# Substitutions in a nanobody directed at SitI3

The target is a SitI3 family protein from Paenibacillus.

Target sequence: MFYLFFLAANCPFHDVKRMVVDLLEGAEIIADSADELGLTTDAYHLTVTEGGDGVKFRSEDYRVSLDVQMWFDLYDGVDGRLNELMRFIGAVMQRHEGDCLLESNGDTAILLRKEQLVIADDSRLNGTQRFPFEHLGVSYRNDRTNVKFD

Starting nanobody, numbered sequentially rather than by an antibody scheme: QVQLVESGGGSVQAGGSLRLSCAASGQPLSNYLVGWFRQAPGKEREGVAALDGYDGSTYYADSVKGRFTVSLDNAKNTVYLQMNSLKPEDTALYYCAAQKHRPPDLLLLRIYQYWGQGTQVTVSA

Here is the predicted structure of the unmutated complex.
């Protein structure tokens, strides 16, 4: 089970890496280079990268200027892993005011911040309880994320 | 970051063969999933084939299975697409793409992080 988070960090990538390490206290760093940070936690494996066409595609789709991708691989059999994901995403959103996007499986937008409007959308997640957006720790509106802003 | 350059496109008669190349620089493709995609005029871009550079596993769309073969030359850091028994329906702009992760769907184009600019293949009747 994987999630993609895209962020308009609007700062040097080394500052993004430092923020991620600070927010994930106790995580093991498994890769660190000029354009990549890899960490493992009890709940997920995280890879943080700057740029690339994946970021460009989402920036075009939502008419936003995203610059960082975070790839989360959630570990099977870990209770509360989605709560930990939401806490981390919310912590990032509090530290950076830029636009951001969370996708389930790389194709289903479930969280979008554009121009300070935060939309949460679990309507396309099949057969599940409500996605645990309450752990995000930021205010949001329940709506559809496939609306194009222009 | 990895940079990708496709080559080997051209014009061929139906039943012919072509070999496309995707040469990489910056990082070894043995660390990547490499996909071939194509876009015919007026059509959406679609997955054709993929190769896992780590274990050599290959995957093919049903429309090309048995006719196309993907391979990796680690020494040249190049992925090839051997296209045999070409049909007019294979006419398209062909792209290679790369990404590090191993998702369940290897032909999902939105997950690929690095893309080449494409090489044209034209198959005449």
């Amino acid at each position: 089970m994987f999630y993609l988070f895209f962020l308009a960090a609007n700062c040097p990538f080394h500052d993004v890496k430092r923020m991620v390490v600070d927010l994930l206290e106790g995580a093991e760093i498994i890769a660190d280079s000029a354009d990549e940070l890899g960490l493992t936690t009890d709940a997920y494996h995280l890879t943080v990268t700057e740029g690339g066409d994946g970021v460009k595609f989402r920036s075009e789709d939502y008419r936003v200027s995203l610059d960082v991708q975070m790839w989360f691989d959630l570990y099977d059999g870990v209770d509360g892993r989605l709560n930990e994901l939401m806490r981390f995403i919310g912590a990032v959103m509090q530290r950076h005011e830029g636009d951001c996007l969370l996708e389930s499986n790389g194709d289903t937008a479930i969280l979008l911040r554009k121009e300070q409007l935060v939309i949460a959308d679990d309507s396309r997640l099949n057969g599940t309880q409500r996605f645990p957006f309450e752990h995000l720790g930021v205010s949001y509106r329940n709506d559809r994320t496939n609306v194009k802003f222009d | 970051q990895v940079q990708l350059v496709e080559s080997g496109g051209g014009s061929v008669q139906a039943g012919g063969s072509l070999r496309l190349s995707c040469a990489a620089s910056g990082q070894p493709l043995s660390n990547y999933l490499v996909g071939w995609f194509r876009q015919a005029p007026g059509k959406e871009r679609e997955g054709v084939a993929a190769l896992d550079g780590y274990d050599g596993s290959t995957y093919y769309a049903d429309s090309v299975k048995g006719r196309f073969t993907v391979s990796l030359d680690n020494a040249k850091n190049t992925v090839y697409l051997q296209m045999n028994s070409l049909k007019p329906e294979d006419t398209a702009l062909y792209y290679c793409a790369a990404q590090k992760h191993r998702p369940p769907d290897l032909l999902l184009l939105r997950i690929y992080q690095y893309w080449g600019q494409g090489t044209q293949v034209t198959v005449s009747a």

All structures and outcomes described here come from computational prediction, and none has been measured in an experiment.

## The charged and ring-bearing residues of CDR3

Round 1 introduces H101Y and L108H into the binder's CDR3 loop, and predicted affinity falls. His101 hydrogen-bonds to target Thr47 and rests against both Thr47 and Trp71. Tyrosine still touches Thr47, but leaves Trp71 and bonds to target Glu36 instead. His108 gains contacts with target Asp107 and the backbone of target Asn105, so the loss may lie at position 101, although the two substitutions are not separated. The starting design remains the template, the best design so far, on which each round builds.

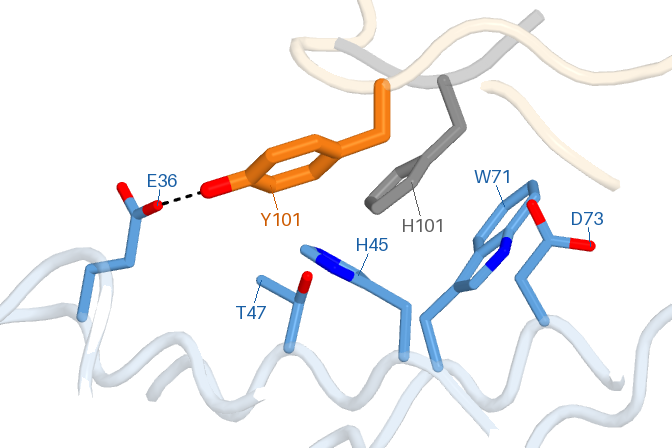
H101Y near target Glu36, Thr47 and Trp71, with the old side chain in gray, the new in orange and target residues in blue. Here and below, any dashes link polar atoms that lie close in one sampled model; a bond that most other predictions lack is treated as absent in the text.

Round 2 combines P103K with R110S, and the predicted effect is strongly negative. In the template, Pro103 lies against target Phe2, while Arg110 forms salt bridges with target Asp61 and Glu103. Serine cannot replace that charge, and lysine seems a poor substitute for a compact nonpolar ring. The variant cannot be placed reliably on the target, however, so both explanations are inferences.

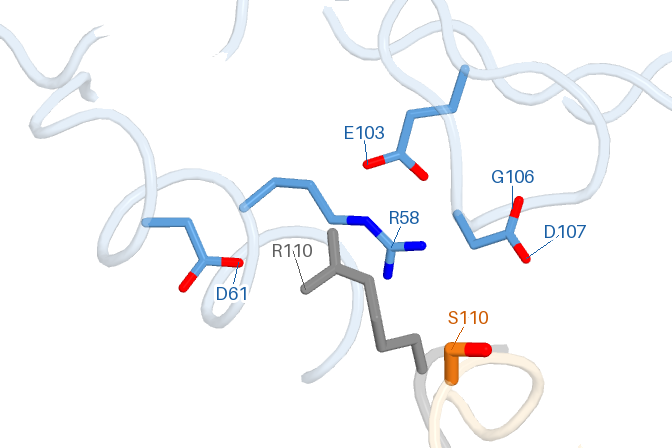
R110S, with the variant overlaid on the template's pose, near target Arg58, Asp61 and Glu103.

With H101Y and R110N, the round 3 variant is predicted to bind much worse. No dependable binding arrangement emerges. Asparagine is short and neutral, so it presumably gives up the arginine's salt bridges, adding to any cost of the tyrosine.

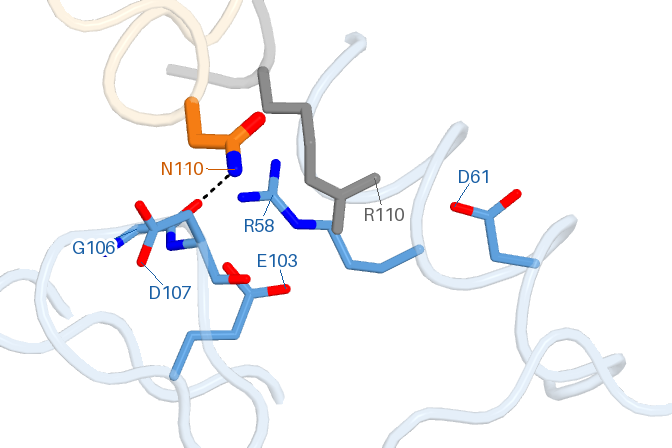
R110N near target Arg58, Asp61 and Glu103.

In round 4, H101W and P104L lower predicted affinity sharply. The replaced histidine meets target Thr47 and Trp71, and the proline meets target Phe2. Tryptophan may be too bulky, and leucine may loosen a turn that proline holds rigid, but the modelled complex is too uncertain to distinguish these possibilities.

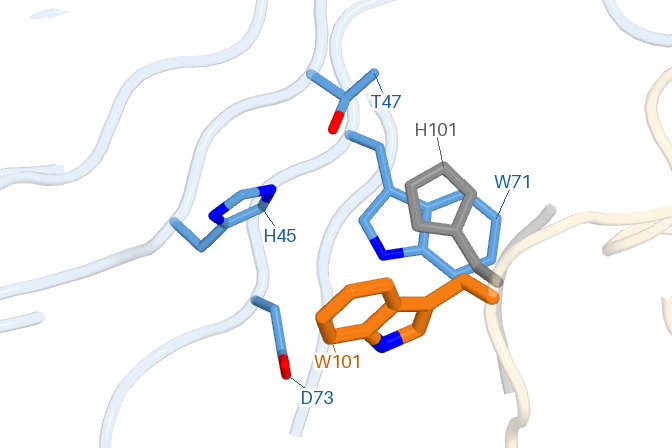
H101W near target Thr47, Trp71 and Asp73.

Round 5 makes the single substitution R110K, and predicted affinity is lower. Lysine retains the salt bridge to target Asp61, along with the packing and backbone hydrogen bond to target Arg58, but loses target Glu103. New hydrogen bonds from binder Gln1 and His101 to target Asp35 and Asp73, respectively, do not compensate. Charge alone thus seems insufficient, probably because arginine's broad guanidinium group is needed to span both acids.

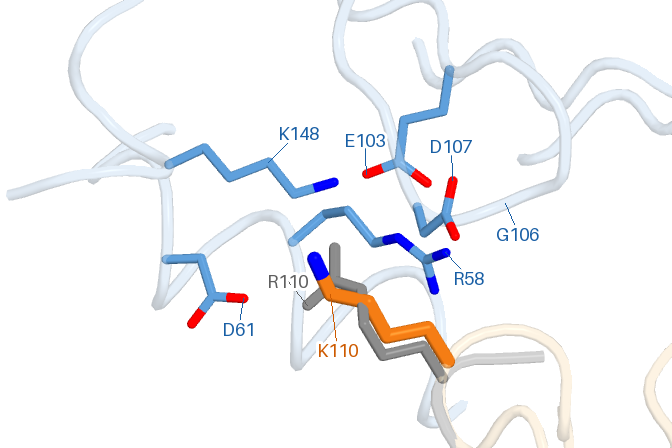
R110K near target Arg58, Asp61 and Glu103.

K100E, in round 6, leaves predicted affinity about the same and is not retained. A salt bridge with target Glu36 gives way to neighbouring negative charges. These contacts do not explain the tolerance, though the original pair may simply contribute little.

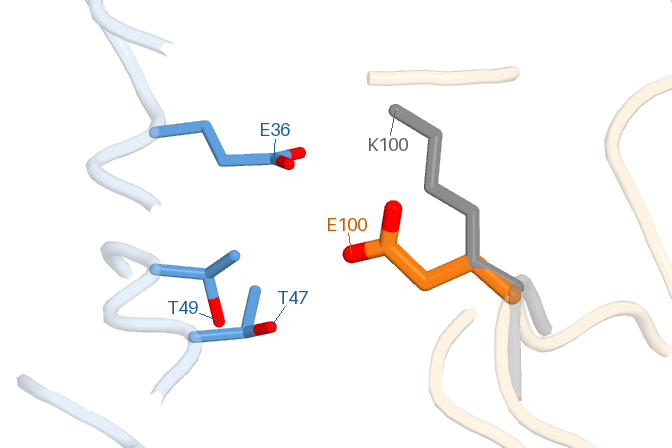
K100E near target Glu36, Thr47 and Thr49.

Round 7 pairs R110W with Y112L, which together are expected to hurt greatly. The variant's position on the target is uncertain. Tryptophan cannot form the arginine's salt bridges, a likely source of the loss. Binder Tyr112 only grazes target Gly54, although its ring could help support the loop.

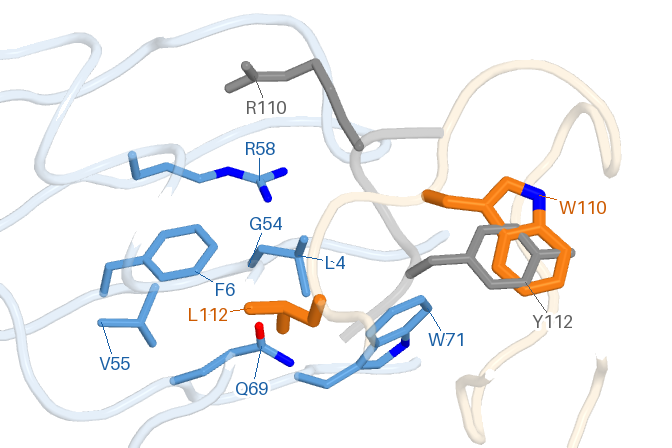
R110W and Y112L, overlaid on the template's pose, near target Gly54, Arg58 and Trp71.

## The helix edge and the Phe2–Trp71 surface

Round 8 introduces L109F and Q113N, and predicted affinity rises. Where Leu109 has no persistent contact, phenylalanine lies against target Phe57, a favorable pairing of aromatic rings. Asn113 gives up the glutamine's hydrogen bond to target Thr49, keeps the main-chain bond with target Asp53 and adds a bond to the backbone of target Gly54. Elsewhere, binder Pro103 reaches target Trp71, and binder Trp115 loses its backbone bond to Asp53. Neither substitution can be credited alone, and both enter the template.

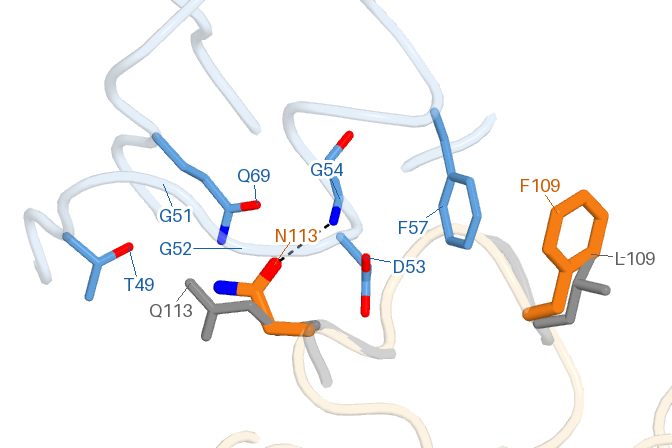
L109F and Q113N near target Thr49, Asp53, Gly54 and Phe57.

The predicted effect of P104H and I111T in round 9 is negative. His104 scarcely reaches target Phe2, against which the proline sits closely. Thr111 keeps the isoleucine's contacts with target Phe2 and Trp71, but offers those rings a smaller, more polar surface. Either change could weaken the hydrophobic packing.

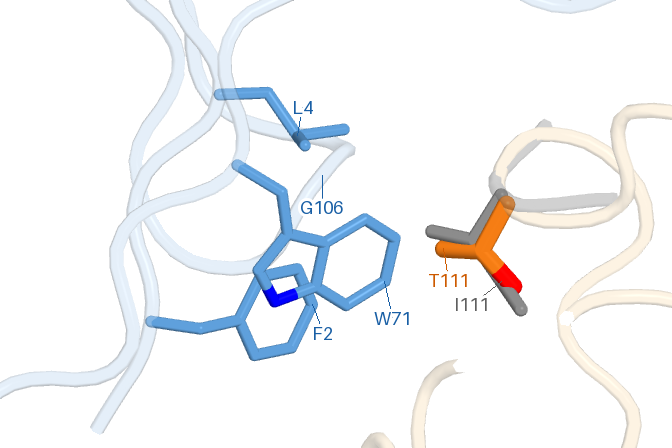
I111T near target Phe2, Leu4 and Trp71.

Round 10 makes Q99E, and the variant is predicted to bind better. Glutamine and glutamate both merely brush target Trp71, so direct contact does not explain the gain. The effect may be indirect: binder His101 recovers the hydrogen bond to target Thr47 seen in the starting design, and binder Asn113 gains one to the backbone of target Asp53. Glu99 joins the template.

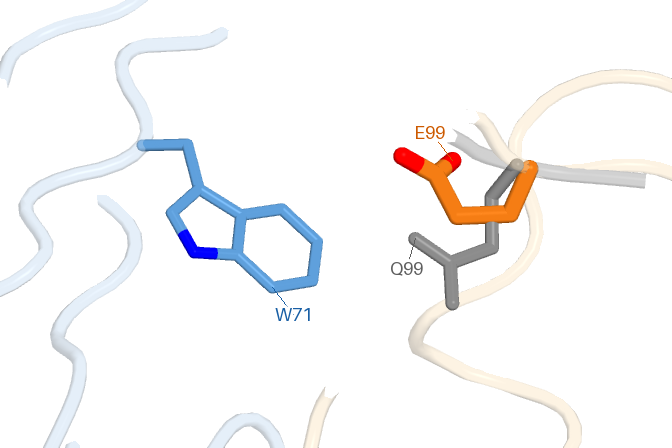
Q99E beside target Trp71.

In round 11, D105N and L108N have an essentially neutral predicted effect, and the template is kept. Binder position 105 has no stable partner before or after. Asn108, like the leucine, only skims target Asn105, Gly106 and Asp107, which suggests that a hydrophobic side chain adds little here.

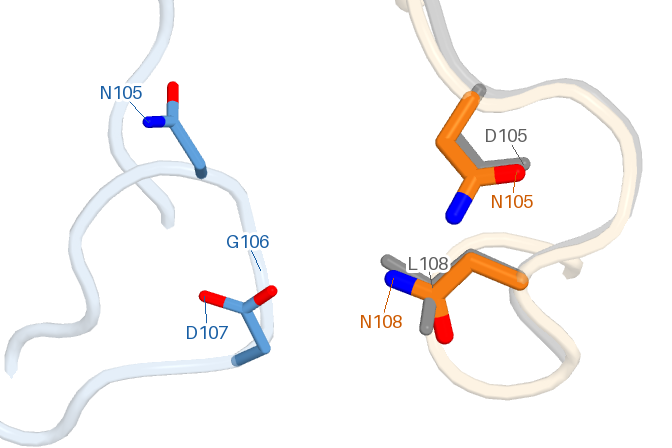
D105N and L108N near target Asn105, Gly106 and Asp107.

Round 12 brings P103A and N113D, and predicted affinity falls. Alanine touches target Phe2 but, unlike proline, misses Trp71. Asp113 still lies against target Gly52 and bonds to the backbone of Asp53 and Gly54, yet its own main-chain bond with Asp53 disappears, as does the bond from binder Gln1 to target Asp35. Reduced packing or a negative charge beside Asp53 could be responsible.

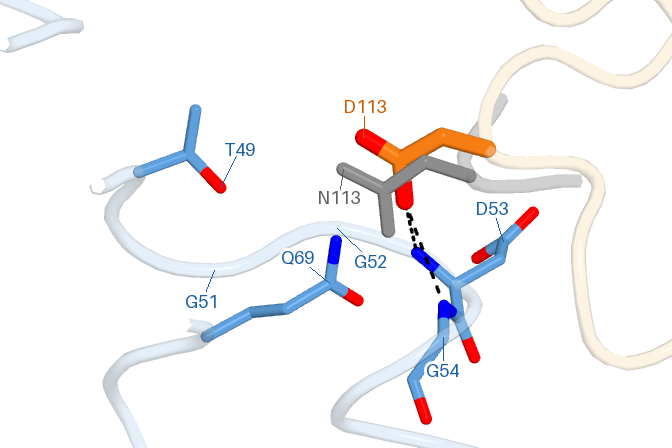
N113D near target Gly52, Asp53 and Gly54.

## The target's Asn105 loop and the surrounding contacts

Round 13 applies D105N alone, with no appreciable change in predicted affinity, and it is not adopted. Neither aspartate nor asparagine engages the target consistently, in agreement with round 11.

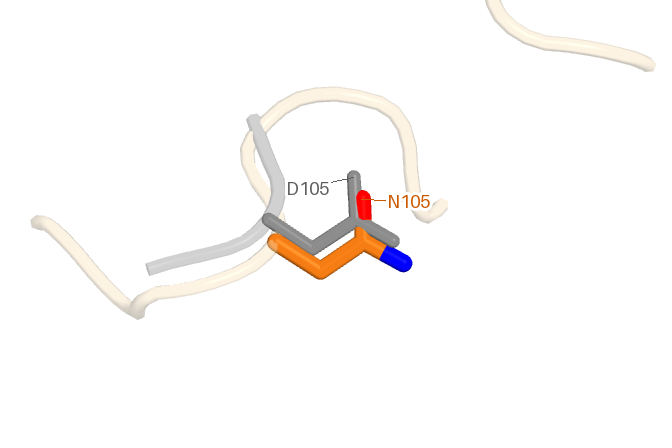
D105N, with no target residue near enough to be drawn.

R110Q and Y112F, in round 14, are expected to hurt. Gln110 keeps only the backbone hydrogen bond to target Arg58, losing the packing there, the salt bridges and a bond to the backbone of target Gly106. Phe112 stays marginal, and binder Phe109 parts from target Phe57. The missing arginine is the likeliest cause, given round 5, but removal of the tyrosine hydroxyl may contribute.

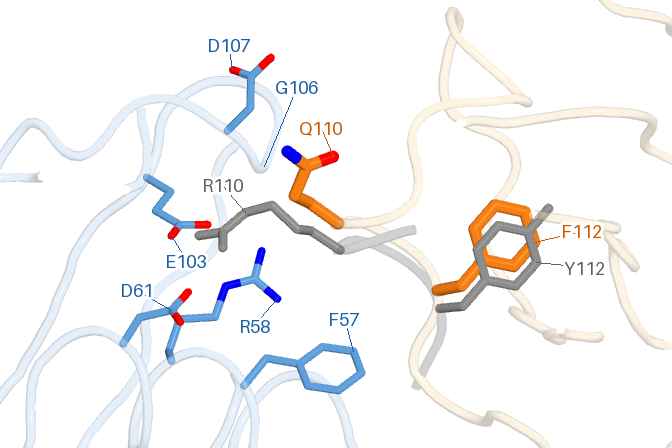
R110Q and Y112F near target Phe57, Arg58, Asp61 and Glu103.

Round 15 couples D105N with L106I, and predicted affinity is higher. Binder Asn105 now rests on target Phe2 and hydrogen-bonds to the backbone of the target's own Asn105, while neither leucine nor isoleucine at 106 makes lasting contact. Since D105N alone is neutral, the branched isoleucine may reshape the loop and bring its neighbour into reach. L106I is not tested by itself, and both substitutions pass into the template.

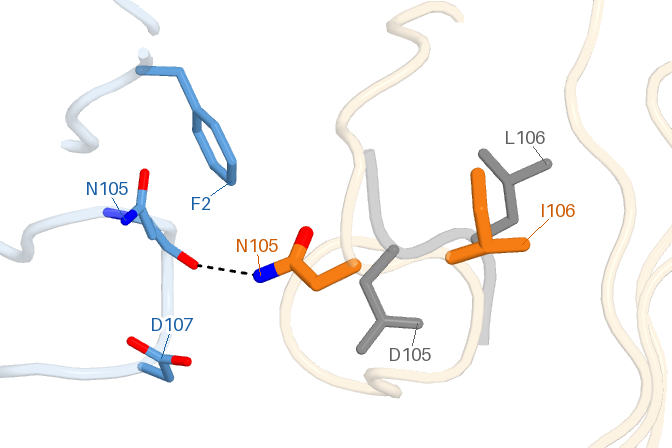
D105N and L106I near target Phe2, Asn105 and Asp107.

With P103L in round 16, predicted affinity falls steeply. Leucine keeps target Trp71 but loses Phe2. Binder Asn105 also loses its new contacts, and binder Arg110 its bond to target Gly106. Such widespread disruption suggests that proline shapes the loop as well as fitting both rings, which alanine also fails to do in round 12.

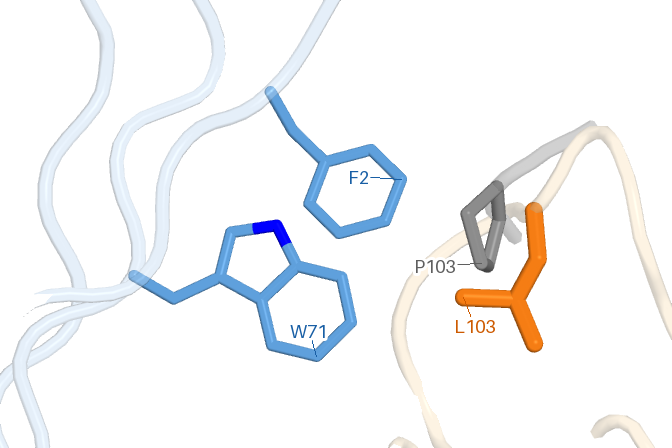
P103L near target Phe2 and Trp71.

Round 17 introduces N105V and N113L, and predicted affinity is about level, so neither is kept. Val105 loses the asparagine's contacts. Leu113 cannot make side-chain hydrogen bonds, but stays against target Gly52 and pairs its main chain with those of Asp53 and Gly54. New contacts of binder Gln1, Arg45 and Tyr114 with target Asp35, Phe57 and Gly52, respectively, may offset the losses.

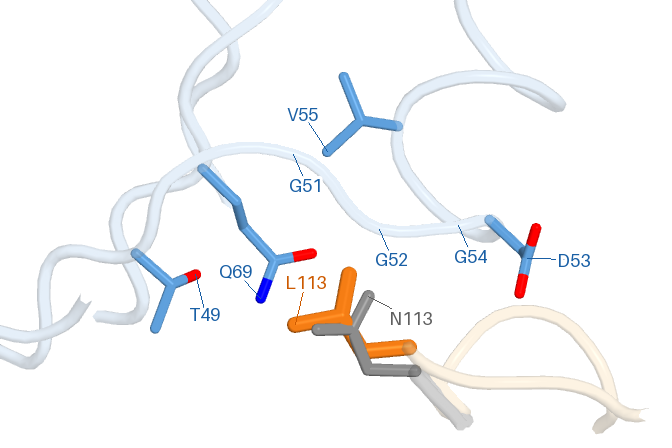
N113L near target Gly52, Asp53 and Gly54.

## The interface as a whole

The best design is the template from round 15. It carries Q99E, D105N, L106I, L109F and Q113N, has a confidently modelled interface, and is predicted to bind far better than the starting nanobody.

Final sequence: QVQLVESGGGSVQAGGSLRLSCAASGQPLSNYLVGWFRQAPGKEREGVAALDGYDGSTYYADSVKGRFTVSLDNAKNTVYLQMNSLKPEDTALYYCAAEKHRPPNILLFRIYNYWGQGTQVTVSA

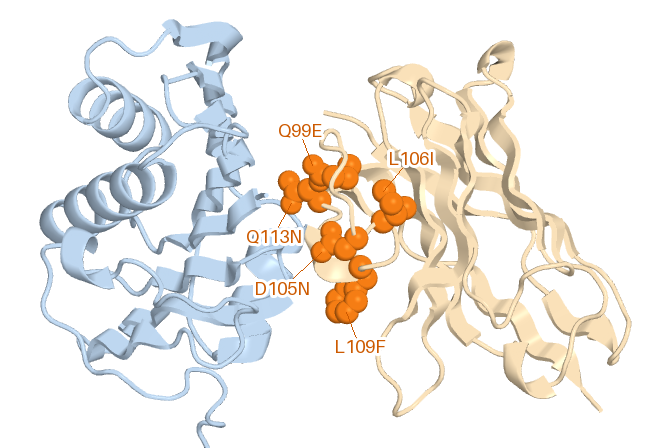
The final complex, with the target in pale blue, the binder in pale orange and the substituted side chains as orange spheres.

The predictions favor an interface carried by CDR3, most clearly by arginine at 110, which bridges target Asp61 and Glu103, and proline at 103, which fits target Phe2 and Trp71. Paired substitutions give more tentative support to binder His101 against target Thr47 and Trp71, nonpolar Pro104 and Ile111 against target Phe2, and aromatic Phe109 against target Phe57. Position 113 appears to need main-chain pairing with target Asp53, which both asparagine and leucine allow. Glu99 and the Asn105–Ile106 pair are also favored, possibly through their influence on loop shape.

Binder position 100 tolerates charge reversal, and 108 accepts asparagine. The predictions argue against replacing Arg110, even with lysine, or Pro103. Less certainly, they disfavor larger rings at 101, polar residues at 104 and 111, and an acid at 113.